# Editing a minibinder against a GNAT acetyltransferase

The target is an acetyltransferase (GNAT) domain-containing protein from Bacillaceae. The site spans several strands, a helical patch and nearby loops, and the binder is a helical protein of 73 residues.

Target sequence: MIVHLDHTDPGTAAKLLKVQIPAYRMEAELIKFDGIPPLHDTVRTIQGSRESFLGHLENERLLGALAYEQTNDHYVLSRLFVGPAYFRQGVASSLLQFFLNHVVRESKPVTVTTGTANLPAISFYEKWGFTKIKEITVEQGISLTMLQTIH

Starting binder: ESEREKMAESFVRQAKELLEIFKEGGRTPETYNLYNKLKKRAVYFFMYYPSSADLFELAEEFADILKEIRKLA

This is the structural model for those sequences.
Amino acid sequence: MIVHLDHTDPGTAAKLLKVQIPAYRMEAELIKFDGIPPLHDTVRTIQGSRESFLGHLENERLLGALAYEQTNDHYVLSRLFVGPAYFRQGVASSLLQFFLNHVVRESKPVTVTTGTANLPAISFYEKWGFTKIKEITVEQGISLTMLQTIH
Amino acid sequence: ESEREKMAESFVRQAKELLEIFKEGGRTPETYNLYNKLKKRAVYFFMYYPSSADLFELAEEFADILKEIRKLA
């Protein structure tokens, strides 16, 4: 079941971190760099975030979350993470589907940015109707891609 | 005032400072190490905190400054 989370509640922020930290620790190990920002969030940084959070709950357990920001003109998908024990169970798809179909107001664009080399993430977003709109090369082999959809 | 915008602006400012160091002293083991550390921190910041158009523009500015440093190295 996909629900809006009150991330300003410390118990809810703690639940979010319990999923976020393991998810990004696995990625940090794969890239051999532990300085990635999601590993350094705290309960207070989550509580103070201006993002809105959706959670995938099963039997009171948080399996994954999606965070977004809304501006006057569009939405920014700012986080999407799934607990490692729940990978490949459609959790990320369920969160994104709910966001696009029930949260995003008609005809508002949604953007997301990821590393250009993160082919699985790009394929996932393209499956959901996102198209690449911008790319920045920071250095040879290191690029960022912005994707957008209008739903 | 977003904390993410402040961080992105800080990366651009650090890149500008490093560019001046390269203009004065060129590539040394020390300046090259500073360049690599700054690059890695900033790239992963921009990768893991998906951003507004404003933050993407700061990432573009950062990348342009790194390109200028590479011309001097």

Every structure and binding outcome here is computed, and none comes from an experiment. Each step edits the template, meaning the best design so far.

## L66F + R70N

Say we build L66F + R70N into the binder: gain, loss or no real change? No real change is predicted, and the template stays. Binder Arg70 makes a salt bridge with target Glu139 and a hydrogen bond to the Val138 backbone. Asn70 offers only a hydrogen bond to Glu139, so the salt bridge seems dispensable. Binder Leu66 merely grazes the target, and Phe66 finds no lasting partner.

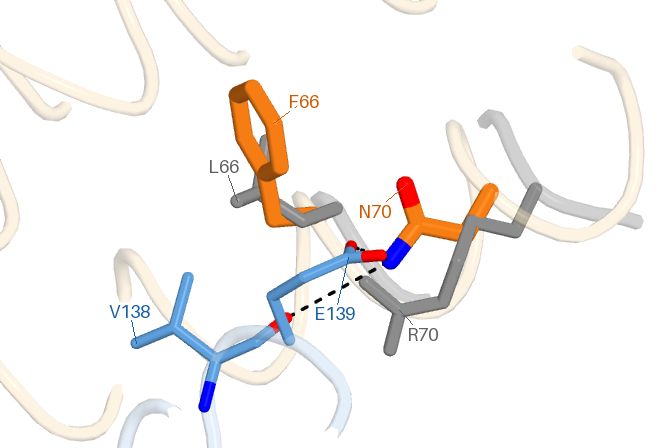
R70N + L66F beside target Val138 and Glu139, with old side chains gray, new ones orange and target residues blue. Here and below, any dashes link polar atoms that lie close in one sampled model; only those that persist from model to model count as bonds in the text.

## E1V + R4Y + Y44H

Should E1V + R4Y + Y44H go into affinity maturation? No; it is predicted to undermine binding. In the template, Arg4 pairs with target Glu51, Tyr44 rests on the target's hydrophobic Ile31, Phe33 and Ile36, and Glu1 is peripheral. The variant cannot be placed reliably, so its contacts offer no explanation.

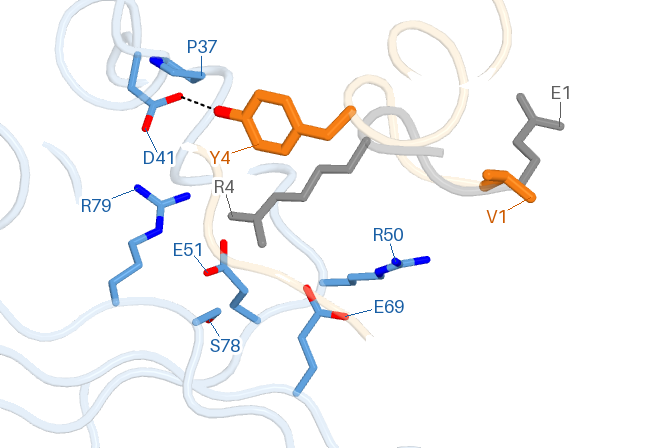
R4Y + E1V near target Arg50, Glu51, Glu69 and Arg79.

## Y48M + P50S + F56L

Gain, loss or no change from Y48M + P50S + F56L? A predicted loss. Binder Tyr48 nestles into the target's helical patch and hydrogen-bonds to its Glu27, while binder Pro50 and Phe56 lie against the strands. Losing both aromatic rings may cost packing, but the variant's position is uncertain and no single edit can be blamed.

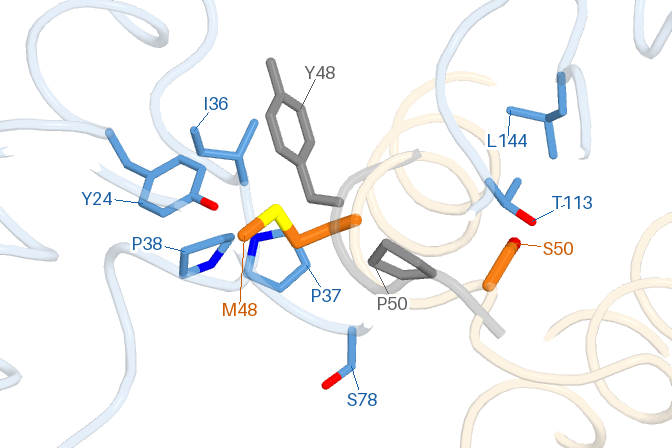
Y48M + P50S laid onto the template's pose, near target Tyr24, Pro37, Ser78 and Thr113.

## F56A + R70K

Does F56A + R70K reduce affinity? Yes, predicted affinity falls. Phe56, on the binder's third helix, covers target Thr113, Lys134, Ile136 and Met146, a surface too broad for alanine. No dependable complex emerges. Still, Lys70 keeps its charge at a position that has already tolerated an edit, making the missing ring the likelier cause.

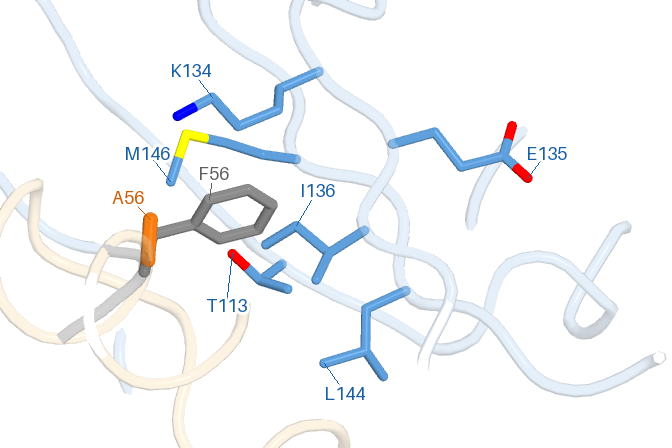
F56A among target Thr113, Lys134, Ile136 and Met146.

## Y49R + E60M + F62V

Is Y49R + E60M + F62V likely to harm binding? Yes, harm is expected. Binder Tyr49 hydrogen-bonds to target Asp41 and the Pro37 backbone, binder Glu60 pairs with target Lys134, and binder Phe62 touches target Val138. Methionine cannot keep that charge pair, though without a trustworthy model each edit's share is unknown.

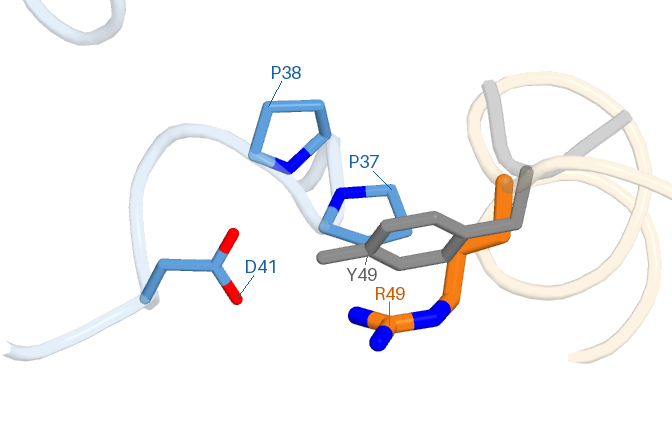
Y49R beside target Pro37, Pro38 and Asp41.

## A53Y

Is A53Y an improvement or a regression in binding? A predicted improvement, and it becomes the template. Ala53, on the binder's third helix, has no stable contact. Tyrosine reaches target His74, Thr111 and Met146 and hydrogen-bonds to Gln148. This edit stands alone and earns the credit, probably because the ring covers unused strand surface while its hydroxyl finds a polar partner.

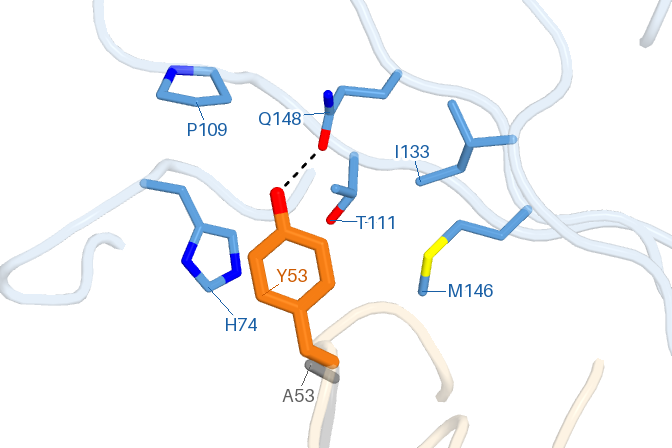
A53Y among target His74, Thr111, Met146 and Gln148.

## F56S + E60D

Say we introduce F56S + E60D: gain, loss or no real change? A large predicted loss. Binder Phe56 and Glu60 both engage target Lys134 and Ile136. Serine removes the ring and aspartate shortens the acid's reach, which plausibly weakens one patch twice over. The variant has no convincing placement to confirm this.

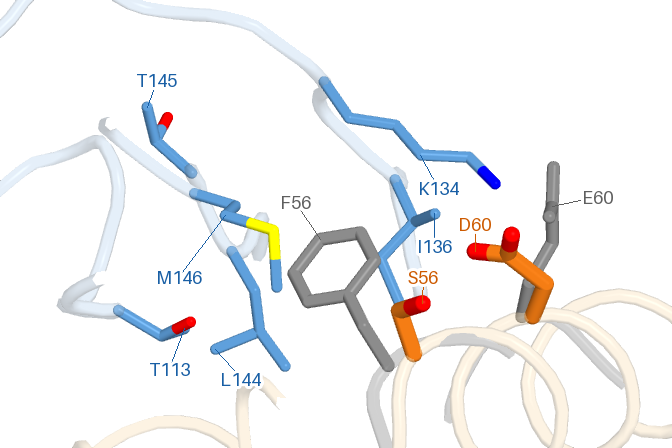
F56S + E60D laid onto the template's pose, near target Thr113, Lys134, Ile136 and Met146.

## M47L + P50S

Should M47L + P50S go into affinity maturation? Yes; predicted binding rises sharply, and both edits join the template. Binder Leu47 keeps methionine's contact with target Leu144 but leaves Gly115. In the binder's loop, Ser50 still rests on target Thr113 and adds a backbone hydrogen bond to it, while neighbouring Ser51 and Ser52 settle onto the strands.

Replacing proline frees a backbone NH and may let the loop fit better. Neither edit is tested alone, however, and P50S also belongs to an earlier losing set.

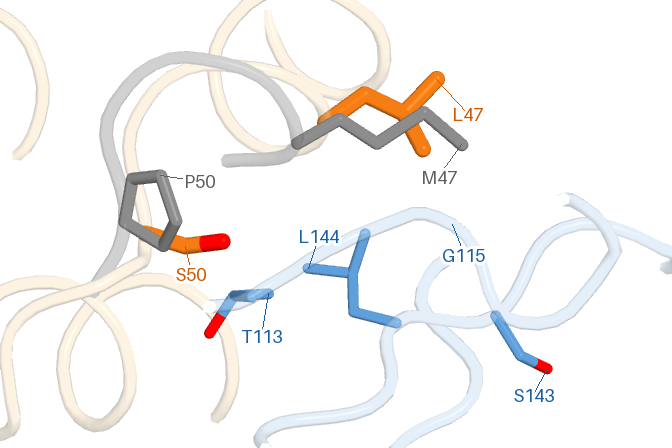
M47L + P50S near target Thr113, Gly115 and Leu144.

## Y44K + F46Y + E60R

Gain, loss or no change from Y44K + F46Y + E60R? A computed loss. Binder Lys44 retains only target Phe33 from the hydrophobic patch, and position 46 remains marginal. Binder Arg60 still touches target Ile136, but puts a positive charge where glutamate paired with Lys134. That reversal is a reasonable suspect.

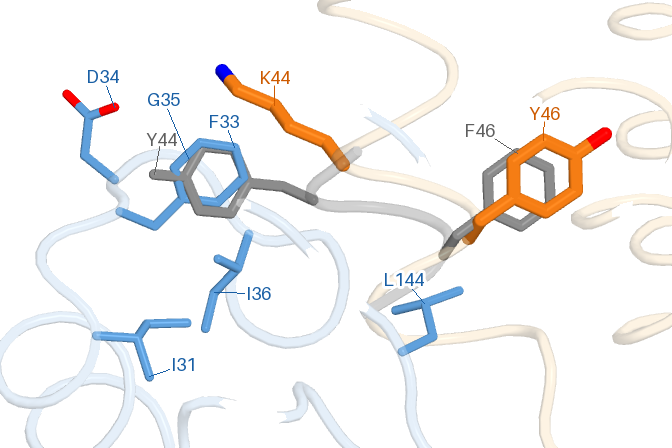
Y44K + F46Y near target Ile31, Phe33, Ile36 and Leu144.

## E1D

Does E1D reduce affinity? No, predicted affinity holds steady, and the template is unchanged. Either acid at the binder's tip only brushes target Arg50, so shortening it probably matters little.

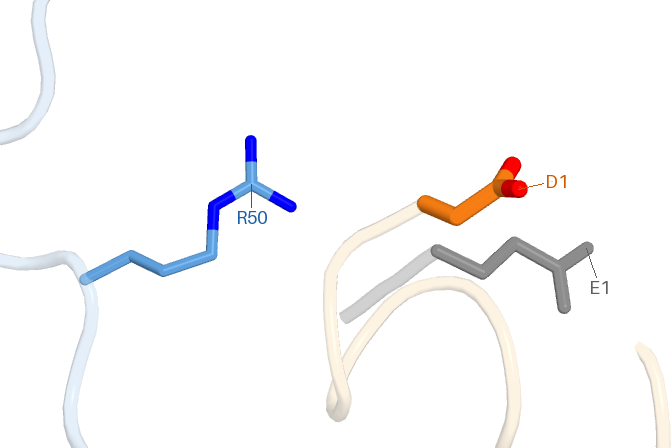
E1D beside target Arg50.

## Y44G + Y48I + L66I

Is Y44G + Y48I + L66I likely to harm binding? No, it is predicted to be neutral, and the template stays. Binder Gly44 gives up the ring's packing, and position 66 stays peripheral. Binder Ile48 loses the hydrogen bond to target Glu27 but still meets Tyr24, Ile36, Pro37 and Pro38. New contacts may compensate, including binder Lys40 with target Asp34 and binder Leu47 with target Ile31. Neither tyrosine appears essential in this combination.

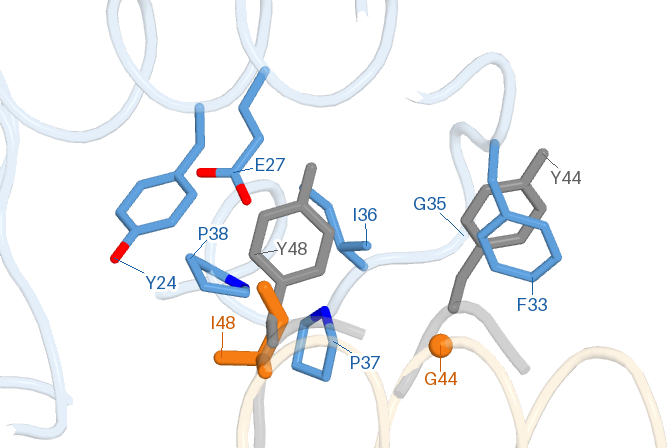
Y48I + Y44G near target Tyr24, Glu27, Phe33 and Pro37.

## V43R + Y48I

Is V43R + Y48I an improvement or a regression? A large predicted regression, with no reliable bound arrangement. Val43, on the binder's second helix, sits against target Val138 and Ile142, nonpolar neighbours that may suit a long, charged arginine poorly. Y48I is tolerated in the previous step, which points toward V43R, although the accompanying edits differ.

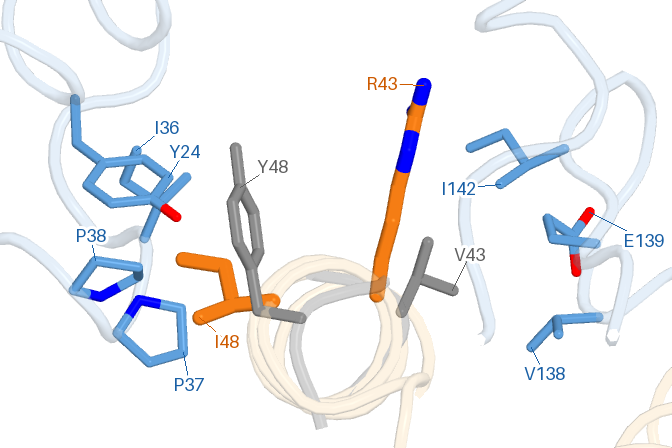
Y48I + V43R laid onto the template's pose, near target Tyr24, Pro37, Val138 and Ile142.

## E1I + R4Y + Y53E

Say we make E1I + R4Y + Y53E: gain, loss or no real change? A large modelled loss. Binder Glu53 keeps none of tyrosine's steady contacts, which likely undoes the earlier gain. Binder Tyr4 may contribute too, trading salt bridges with target Glu51 and Glu69 for hydrogen bonds to Asp41 and Arg79. Position 1 remains on the fringe.

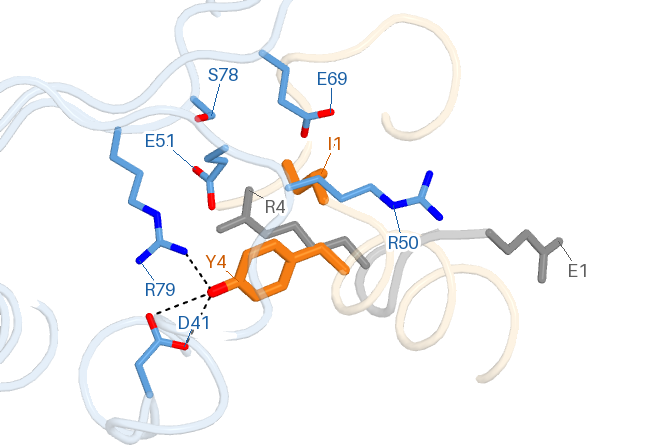
R4Y + E1I near target Asp41, Arg50, Glu51, Glu69 and Arg79.

## S2Y + Y53H + E60V

Should S2Y + Y53H + E60V go into affinity maturation? No; binding is expected to weaken. Binder His53 holds target His74 and Thr111 but misses Met146 and Gln148. Binder Val60 keeps target Ile136 without the Lys134 salt bridge. Either loss could matter, whereas position 2 hardly meets the target before or after.

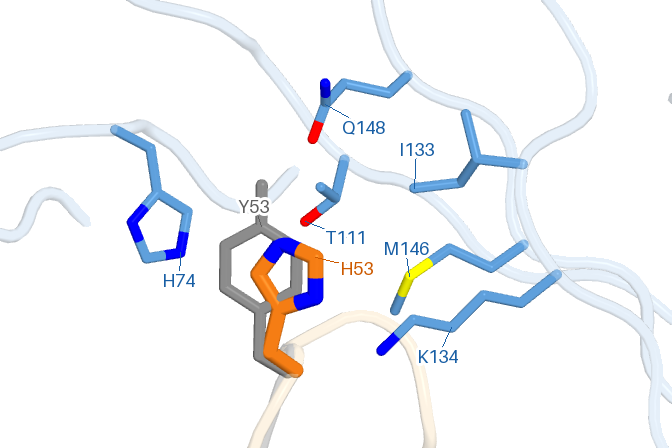
Y53H among target His74, Thr111, Met146 and Gln148.

## S2T + F62Y + A63G

Gain, loss or no change from S2T + F62Y + A63G? A predicted gain, and all three enter the template. Their own contacts do not explain it: binder Thr2 has no regular partner, Tyr62 eases off target Val138, and Gly63 skims the surface as alanine does. New contacts elsewhere, such as binder Phe56 with target Leu144, may reflect a small repositioning.

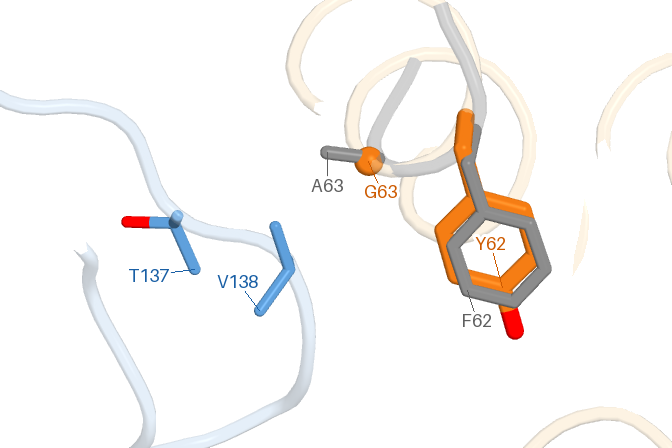
A63G + F62Y beside target Thr137 and Val138.

## V43R + D64K

Does V43R + D64K reduce affinity? Yes, computed affinity drops. Binder Arg43 keeps target Ile142 and even forms a salt bridge with Glu139, while position 64 stays off the interface. The contacts leave the drop unexplained, though V43R has now appeared in two losing variants.

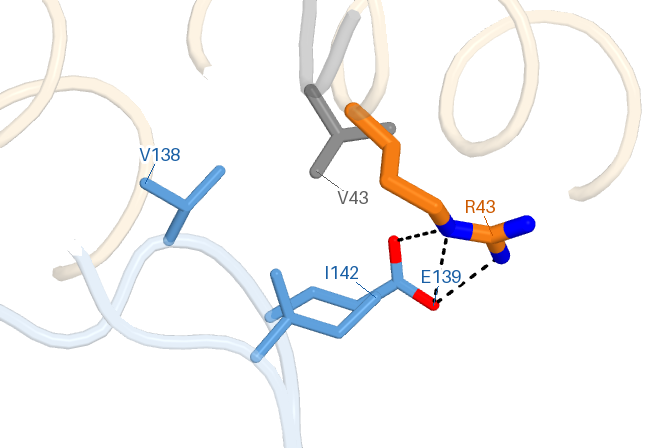
V43R beside target Val138, Glu139 and Ile142.

## The resulting binder

The best design carries S2T + M47L + P50S + A53Y + F62Y + A63G. It is predicted to bind far better than the start, with a confidently modelled interface.

Final binder: ETEREKMAESFVRQAKELLEIFKEGGRTPETYNLYNKLKKRAVYFFLYYSSSYDLFELAEEYGDILKEIRKLA

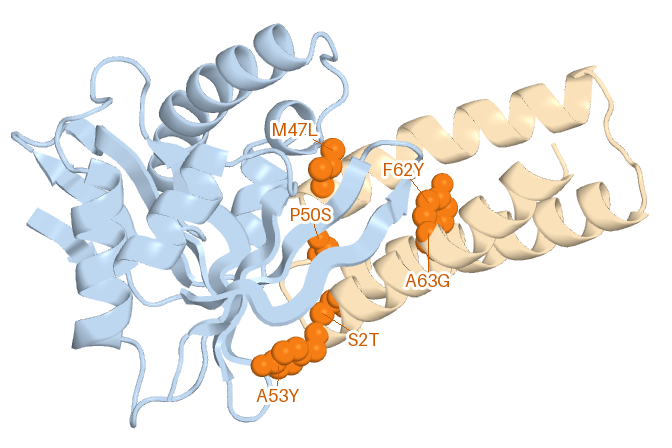
The final complex, with the target pale blue, the binder pale orange and side chains that differ from the start as orange spheres.

## What this target wants

The predictions favor a binder that covers the target's strands. Tyr53 supplies a large ring with a polar tip, Phe56 a broad hydrophobic face, and Glu60 an acid that reaches target Lys134. Nonpolar Leu47 together with Ser50 is strongly favored, with the binder's loop hydrogen-bonding to target Thr113. Against the helical patch, binder positions 44 and 48 provide hydrophobic packing but allow some latitude, and positions 1, 66 and 70 tolerate some edits.

The predictions disfavor smaller side chains at binder positions 53 and 56, replacing Glu60, arginine in place of compact Val43, and tyrosine in place of salt-bridging Arg4. Apart from the advantage of tyrosine over alanine at 53, these preferences are inferred from edits made in combination.